The target is a bacterial Roadblock/LAMTOR2 domain-containing protein.

Target sequence: MLQAITKILNNLRSVDGVQACVVVDRDGLLIAKEESTEMNNAEELASLFARAIHSFERSTKTGLKGENIQQLIIERQGDEKLIMSVSSLFILAVMARSNINLGLLRIEMKETIRLLTPLLES

Starting antibody Fv, with heavy (HC) and light (LC) chains each numbered sequentially: VH: EVQLVQSGAEVKKPGSSVKVSCKASGGNFNLFRISWVRQAPGQGLEWMGVIIPLTDRANYAQKFQGRVTITADESTSTAYMELSSLRSEDTAVYYCARGSVVRSHFDYWGQGTLVTVSS VL: NFMLTQPHSVSESPGKTVTISCTRSSGDIGWSTIQWYQQRPGSAPTTVIYENDKRPSGVPDRFSGSIDSSSNSASLTISGLKTEDEADYYCQSRDSSTLYYVFGGGTKLTVL

Structure prediction before any mutation:
């Protein structure tokens, strides 16, 4: 089971420009990761991803009469983007170089969520 | 549908150990989070610890660190909680409860196991 | 670590509305989801609210949950109180980055 999850994540990680990808539960717990370069702070980042999603979901629920957030993209100083896709079950997040092909990445992340969902449904 | 069935009530002497089992049926046991929660007579719910069979990851409440061990046997879909150095204040009903590996709520609970610690 | 504080008891008459609070001691109530459990004497707890405001199948819509950032608290609201609602109620959350679960102290609801 964990091997199947890891294999699916490794396919996403292999997309050109992806440095790491993580699966995070709804409340910020790191479930699984795959990385091209070592990450020392994956658990802290997972917590921050969930907090960011929760904060925006609350804001859009009250201020934008919101549907739930599907994706959040953060461009950081330096050569980094953080892309978070939200499903009903979990958060899929990718850390990538700033010049990544976002169109391709979004397609691959949607497919990754589709493949992971039945494996993470109990 | 998930069902959790616990081992029967136990009477123990102070200083001994108890090991309570929790057998799951239905669902995929690897994708569970199995928590142990106890309730002393007339008291509230007290979380003791959790195991995730998928990653073999366990964590314990600080109050029980060093006295509690939680394990899982995937081949039998059974979780175990062992509490050592028993004292009279450990008299309680012990529940196992599960959530899915990606959620924080406990959606299925065992029937509870009364452990009585008396001389 | 953080604590969840609930009133020890609340009471109200049939047909009325009661609200049970759950206040987080440190950090933000919105960092993690809040669950609510009902426990009748001699029985295991059952979920009445999960993920702040969602009801499991079979839970009447007179049970509702909410979060208030300004008071750093969650609330369970039960409208149209029935005598069958008399029970103990617990809130629960988890630390956002770890496998550390926290229960509130519990609230005894009496329906007079």
């Amino acid at each position: 089971m964990l091997q199947a999850i890891t294999k699916i994540l490794n396919n996403l990680r292999s997309v050109d420009g992806v440095q790491a990808c993580v699966v995070v539960d709804r409340d910020g717990l790191l479930i699984a990761k795959e990385e091209s370069t070592e990450m020392n702070n994956a658990e802290e980042l997972a917590s921050l991803f969930a907090r960011a999603i929760h904060s925006f979901e609350r804001s859009t629920k009250t201020g934008l009469k919101g549907e739930n957030i599907q994706q959040l993209i953060i461009e950081r100083q330096g050569d980094e983007k953080l892309i978070m896709s939200v499903s009903s079950l979990f958060i899929l997040a990718v850390m990538a170089r700033s010049n990544i092909n976002l169109g391709l990445l979004r397609i691959e992340m949607k497919e990754t969520i589709r493949l992971l969902t039945p494996l993470l449904e109990s | 549908e998930v069902q959790l069935v616990q081992s029967g009530a136990e009477v123990k002497k102070p200083g001994s150990s108890v090991k309570v089992s929790c057998k799951a049926s239905g669902g995929n046991f690897n994708l569970f989070r199995i928590s142990w929660v106890r309730q002393a007579p007339g008291q509230g719910l007290e979380w003791m610890g959790v195991i995730i069979p998928l990653t073999d990851r366990a964590n314990y409440a600080q109050k029980f660190q060093g006295r509690v061990t939680i394990t899982a046997d995937e081949s039998t879909s059974t979780a175990y909680m062992e509490l050592s150095s028993l004292r009279s204040e450990d008299t309680a009903v012990y529940y196992c409860a599960r959530g899915s590996v990606v959620r924080s709520h406990f959606d299925y609970w065992g029937q509870g196991t009364l452990v009585t610690v008396s001389s | 670590n953080f604590m969840l504080t609930q009133p020890h008891s609340v009471s109200e008459s049939p047909g009325k509305t009661v609200t049970i609070s759950c206040t987080r001691s440190s950090g933000d109530i919105g960092w993690s989801t809040i669950q609510w459990y009902q426990q009748r004497p001699g029985s295991a707890p059952t979920t009445v609210i999960y993920e702040n405001d969602k009801r499991p199948s079979g839970v009447p819509d007179r049970f509702s949950g909410s979060i208030d950032s300004s008071s750093n608290s969650a609330s369970l609201t039960i409208s149209g109180l029935k005598t069958e609602d008399e029970a103990d109620y617990y809130c629960q959350s988890r630390d956002s980055s770890t496998l550390y679960y926290v229960f509130g102290g519990g609230t005894k609801l009496t329906v007079l």

All structures and binding outcomes described here were predicted by a computer model, and none was measured.

## Variant 1: LC Ser97→Gly

LC Ser97, in CDR-L3, only grazed target Asp27, Gly28, Leu29, Glu43 and Ser47. With glycine there, computed binding went up, and the variant became the running best. Gly97 made a backbone-to-backbone hydrogen bond with target Asp27, although LC Gly30 and Trp31 lost their backbone hydrogen bonds to target His54. Lacking a side chain, glycine probably let the loop bend into position against the target's main chain.

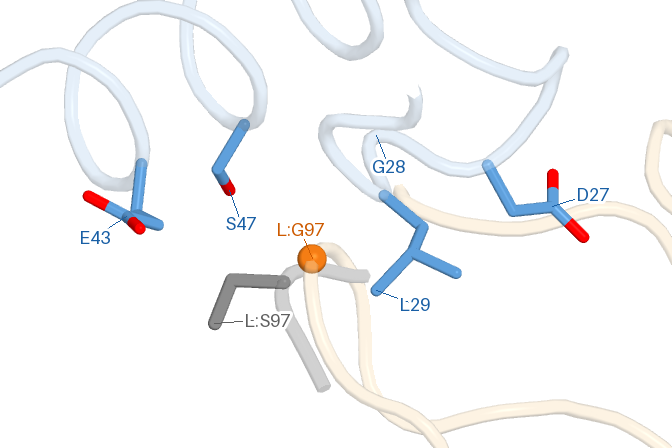
LC Ser97→Gly near target Asp27, Gly28 and Leu29, with the old side chain gray, the new residue orange and the target blue. Only one of the repeated predictions is pictured each time, with dashes for its possible hydrogen bonds; the text follows the consensus of the predictions, so the two can differ.

## Variant 2: LC Thr33→Ser

In CDR-L1, LC Thr33 lay against target Asp27 and hydrogen-bonded to it through both backbone and side chain. Predicted binding was essentially unchanged by serine, so threonine stayed. Both hydrogen bonds survived while the packing went, suggesting that threonine's methyl group contributed little here.

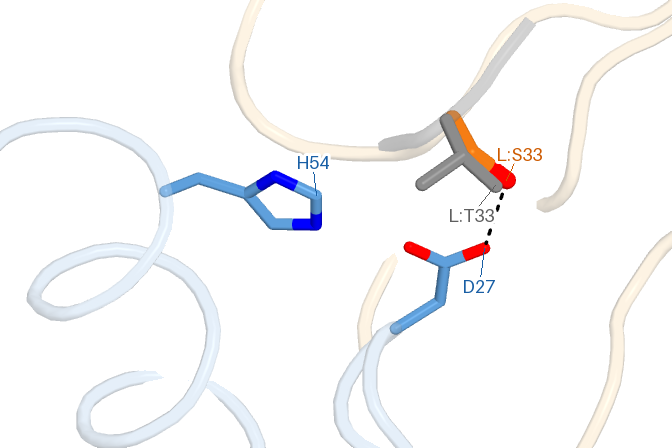
LC Thr33→Ser beside target Asp27 and His54.

## Variant 3: LC Gly30→Arg

LC Gly30, also in CDR-L1, made glancing contact with target His54 and Arg58. The arginine variant was predicted to bind worse than the running best and was dropped. Its new side chain rested against target Arg58, where repulsion between two positive charges may have outweighed the added contact.

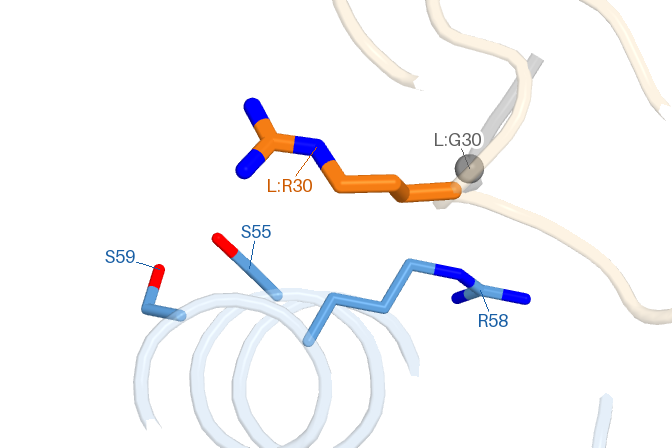
LC Gly30→Arg with target Ser55, Arg58 and Ser59.

## Variant 4: LC Thr33→Leu

Leucine replaced the LC threonine that held target Asp27 by packing and two hydrogen bonds. Computed binding went down sharply, and threonine was kept. Leu33 still touched target Asp27 but made neither bond. Despite new contacts elsewhere in the LC, HC Val102 and Arg103 lost theirs with target Ile31 and Ser88, respectively. A bulky nonpolar group probably suited the carboxylate poorly and displaced neighboring loops.

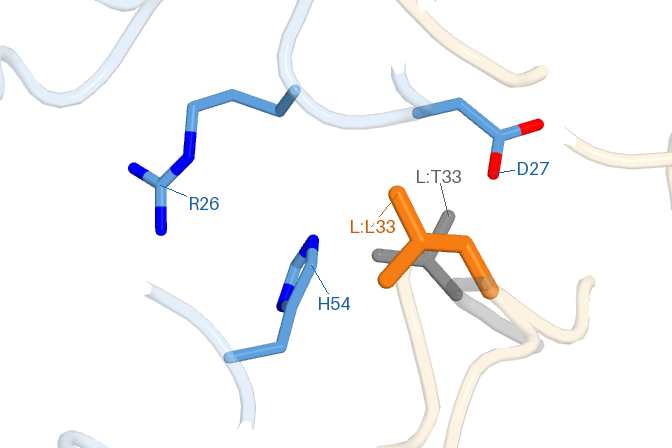
LC Thr33→Leu among target Arg26, Asp27 and His54.

## Variant 5: LC Leu99→Asn

LC Leu99, in CDR-L3, formed a hydrophobic contact with target Leu29. The calculation strongly disfavored asparagine, which was discarded. Asn99 still met that leucine, but a polar amide likely gained little in return for shedding water there. HC Val102 and Arg103 also let go of target Ile31 and Ser88, and the salt bridge from LC Asp53 to target Lys61 broke.

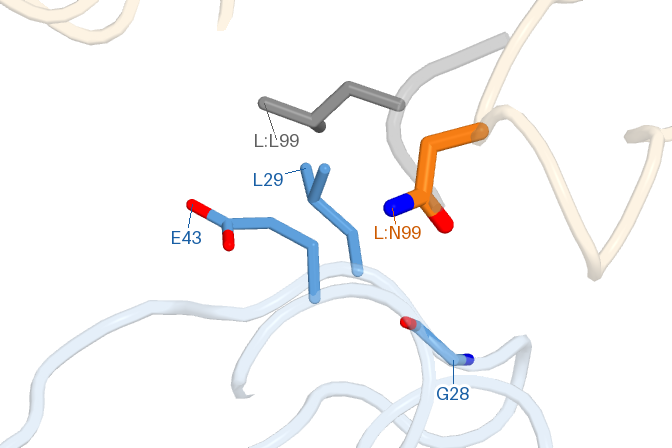
LC Leu99→Asn near target Gly28, Leu29 and Glu43, with the old binder overlaid on the new pose.

## Variant 6: HC Thr55→Ile

HC Thr55, in CDR-H2, had no lasting contact with the target. Isoleucine was predicted to improve binding and joined LC Gly97 in the running best. It settled against target Ile31, while HC Val102 traded that residue for target Phe90. The larger nonpolar side chain probably covered a hydrophobic patch that threonine could not use.

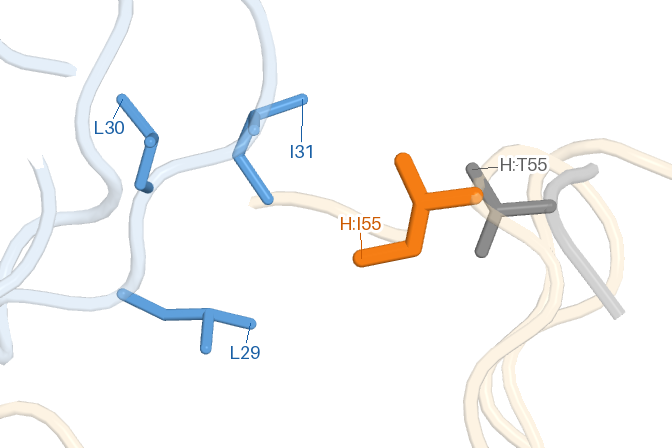
HC Thr55→Ile beside target Leu29, Leu30 and Ile31.

## Variant 7: HC Val101→Gly

In CDR-H3, HC Val101 brushed target Ile31 and Leu120. Predicted binding was reduced with glycine, so valine remained. Gly101 lightly touched target Leu120 and Ser122, and HC Val102 came away from target Phe90. Valine may have mattered mainly by restraining the loop, which glycine would make more flexible.

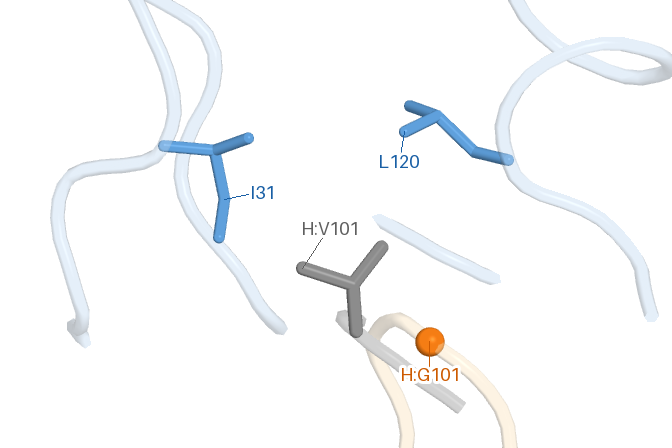
HC Val101→Gly with target Ile31 and Leu120.

## Variant 8: LC Thr33→His

This replacement put an imidazole ring where LC Thr33 had offered its hydroxyl to target Asp27. Computed binding stayed about level, and the running best stood. His33 lost the side-chain hydrogen bond, kept the backbone one, and lay against target Asp27 and His54. The added packing may have compensated for the missing hydroxyl.

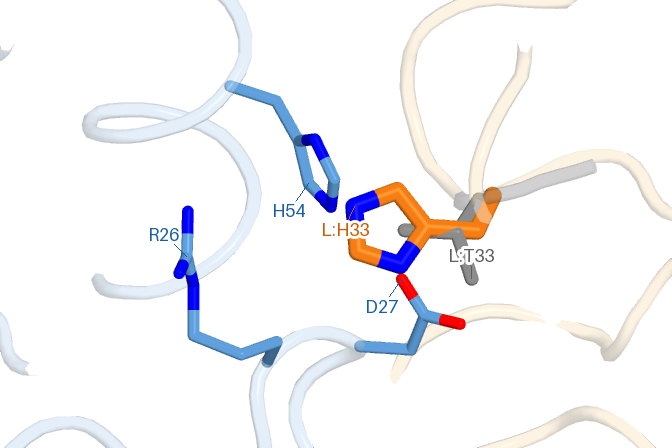
LC Thr33→His near target Arg26, Asp27 and His54.

## Variant 9: LC Gly97→Asn

LC Gly97 was hydrogen-bonded to target Asp27, main chain to main chain. Asparagine was predicted to impair binding and was not kept. The bond disappeared, leaving only faint contact with target Glu44 and Ser47. As with the original serine, a side chain seemed to hinder the loop's close approach.

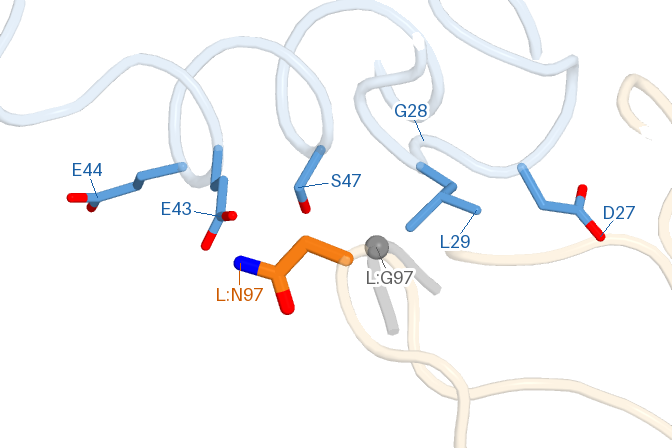
LC Gly97→Asn with target Asp27, Glu44 and Ser47.

## Variant 10: LC Gly97→Tyr

The same LC glycine, with its backbone bond to target Asp27, was exchanged for a large aromatic residue. This variant was predicted to bind far worse, and glycine stayed. Tyr97 packed against and hydrogen-bonded to target Arg51, and the HC gained contacts with target Leu29 and Leu30. However, the backbone bond was lost, as was the bridge from LC Asp53 to target Lys61. Accommodating the ring probably shifted the binder at a cost the new contacts could not repay.

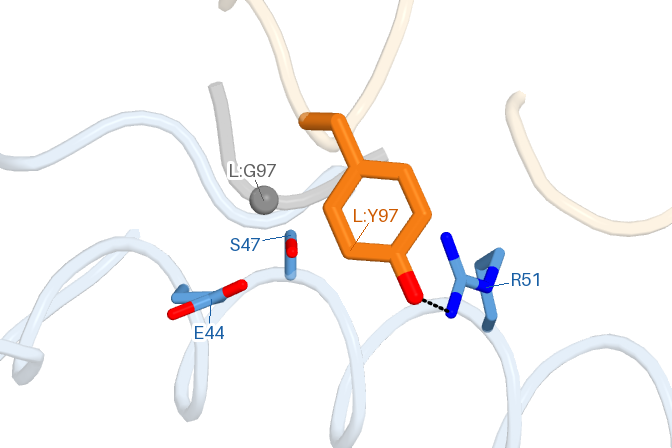
LC Gly97→Tyr near target Glu44, Ser47 and Arg51, with the old binder overlaid on the new pose.

## Variant 11: LC Ser96→Thr

LC Ser96, in CDR-L3, formed a hydrogen bond with target Arg51. The calculation had no clear preference between the two residues, so serine was retained. Thr96 merely skimmed target Asp27, Ser47, Ala50 and Arg51, suggesting that the lost hydrogen bond was worth little.

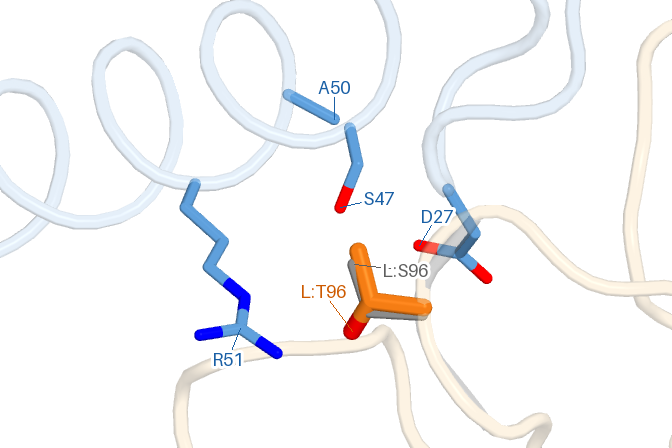
LC Ser96→Thr among target Asp27, Ser47, Ala50 and Arg51.

## Variant 12: LC Ser32→Arg

LC Ser32, in CDR-L1, was in light contact with target Asp27 and His54. Predicted binding was greatly reduced by arginine, which was rejected. Arg32 found no stable partner, while LC Asp53 and Ser96 lost their links to target Lys61 and Arg51, respectively. A long cation probably fitted poorly beside this positively charged helix.

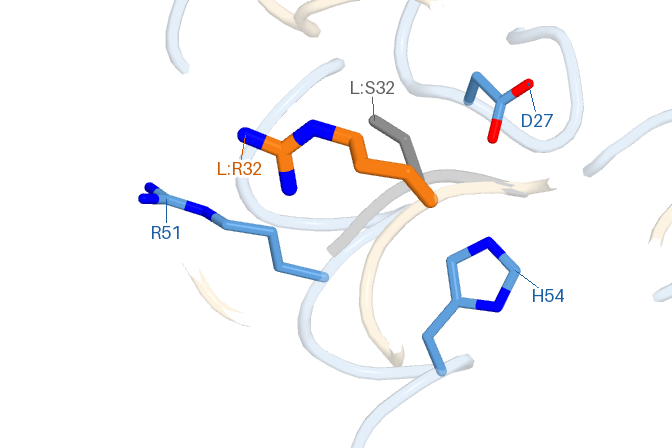
LC Ser32→Arg beside target Asp27, Arg51 and His54.

## Variant 13: LC Glu51→Ala

In CDR-L2, LC Glu51 just reached target Arg26. Computed binding went down with alanine, leaving the running best as it was. Ala51 had no persistent target contact, though HC Arg98 gained a hydrogen bond to the backbone of target Ser122. Because charges attract at a distance, the glutamate may have balanced target Arg26 without forming a close salt bridge.

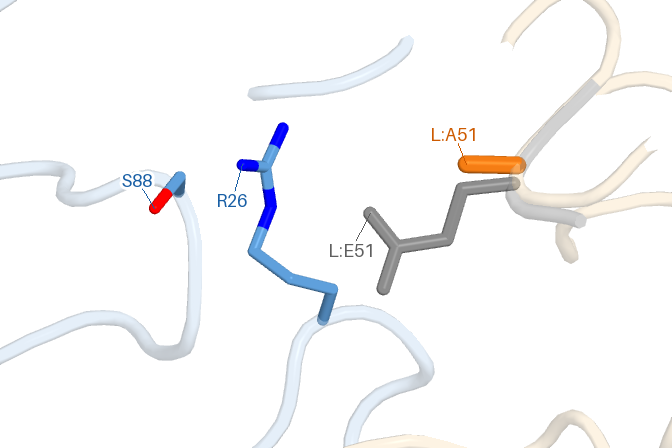
LC Glu51→Ala with target Arg26 and Ser88.

## Variant 14: HC Ser100→His and Val102→Thr

Two CDR-H3 residues changed together: HC Ser100, which grazed target Ser122, and HC Val102, which rested on target Leu89, Phe90 and Leu120. The pair was favored by the calculation, and both entered the running best.

HC His100 hydrogen-bonded to the backbone of target Leu120. HC Thr102 packed against target Ile31 and Leu89, bonded to the latter's backbone, and made a main-chain hydrogen bond with the backbone of target Arg26. LC Thr33 also gained contact with that arginine. Threonine resembles valine in shape but adds a hydroxyl, and satisfying exposed backbone groups plausibly helped. Neither replacement was tested alone, so the credit cannot be divided.

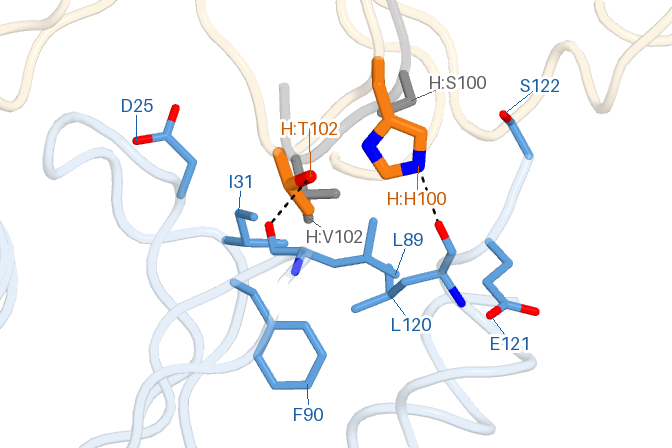
HC Ser100→His and Val102→Thr near target Ile31, Leu89, Phe90, Leu120 and Ser122.

## Variant 15: HC Arg98→Ser and Arg103→Gln

In CDR-H3, HC Arg98 lightly touched target Ser122. HC Arg103 lay against target Arg26, despite their like charges, and hydrogen-bonded to the backbone of target Ser88. Together the replacements were predicted to impair binding, and both arginines stayed.

HC Ser98 made no lasting contact, and HC Gln103 bonded to the backbone of target Leu89. HC Asn28 gained contact with target Ser122, while LC Thr33 parted from target Arg26. Lost packing around that arginine may have outweighed the relief of repulsion, though either replacement could be responsible.

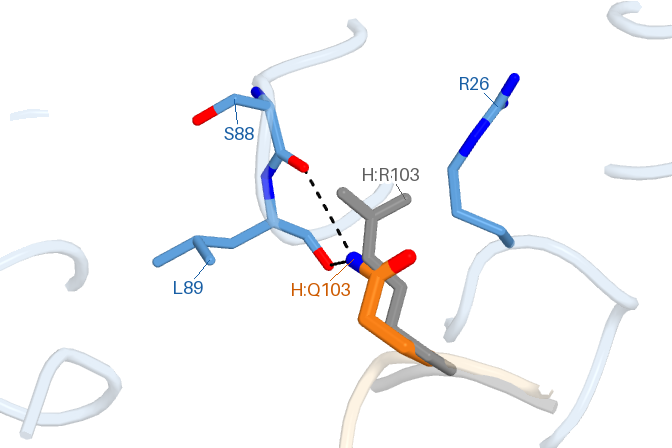
HC Arg103→Gln with target Arg26, Ser88 and Leu89.

## Variant 16: HC Arg33→Leu

HC Arg33, in CDR-H1, formed a salt bridge with target Asp25. With leucine, computed binding went down, so arginine was kept. Leu33 found no steady partner, HC Ile55 left target Ile31, and HC Thr102 lost its hydrogen bond to target Leu89. The salt bridge probably helped position the neighboring loops as well as supplying attraction.

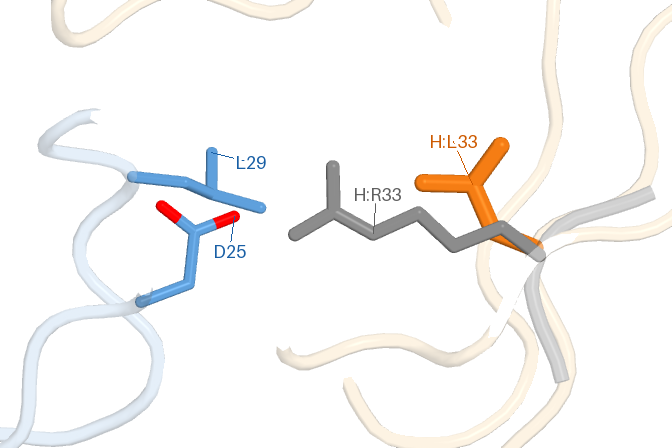
HC Arg33→Leu beside target Asp25 and Leu29.

## Variant 17: LC Thr33→Asn

LC Thr33 now touched target Arg26 as well as Asp27, to which it still made two hydrogen bonds. Asparagine was disfavored by the calculation and was not adopted. It kept the backbone bond and packing with target Asp27 but lost the side-chain bond. Histidine had done likewise without penalty in an earlier design, so the likelier cause lay at target Arg26, which lost both its contact with LC residue 33 and its backbone bond to HC Thr102.

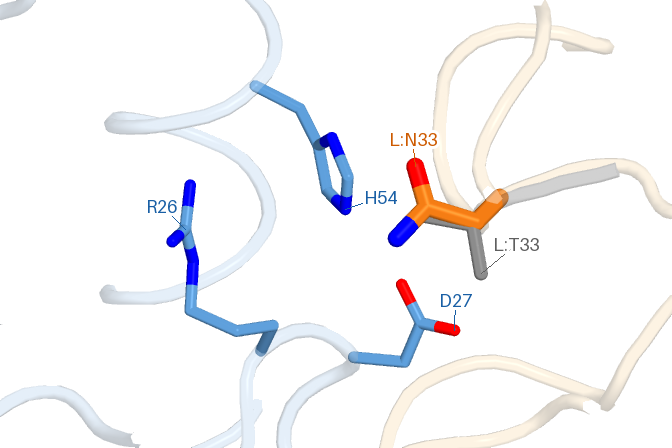
LC Thr33→Asn among target Arg26, Asp27 and His54.

## The final design and what the target wants

The overall best was variant 14, which carried LC Ser97→Gly with HC Thr55→Ile, Ser100→His and Val102→Thr. It was predicted to bind far better than the starting design, and its interface was modelled with confidence.

Final sequence: VH: EVQLVQSGAEVKKPGSSVKVSCKASGGNFNLFRISWVRQAPGQGLEWMGVIIPLIDRANYAQKFQGRVTITADESTSTAYMELSSLRSEDTAVYYCARGHVTRSHFDYWGQGTLVTVSS VL: NFMLTQPHSVSESPGKTVTISCTRSSGDIGWSTIQWYQQRPGSAPTTVIYENDKRPSGVPDRFSGSIDSSSNSASLTISGLKTEDEADYYCQSRDSGTLYYVFGGGTKLTVL

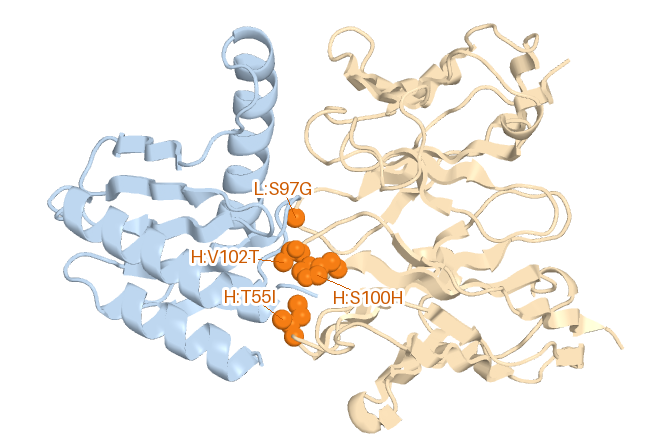
The final complex, with the target pale blue, the binder pale orange and the changed side chains as orange spheres.

The predictions favored a binder that gripped the target's Asp25–Asp27 stretch with polar groups. HC Arg33 and LC Arg94 supplied positive charges for target Asp25, while LC Thr33, LC Gly97 and HC Ser104 were among the hydrogen-bond partners of target Asp27. Glycine was preferred at LC 97. LC 33 accepted threonine, serine or histidine, but neither leucine nor asparagine.

Around this center, the calculation favored nonpolar side chains at LC 99 and HC 55, facing target Leu29 and Ile31. In CDR-H3 it preferred Val101 flanked by the His100 and Thr102 pair, which bonded to the target's backbone. It disfavored arginine at LC 30 or 32, near the target's basic helix, and the removal of existing charges at HC 33, LC 51, or HC 98 and 103 together.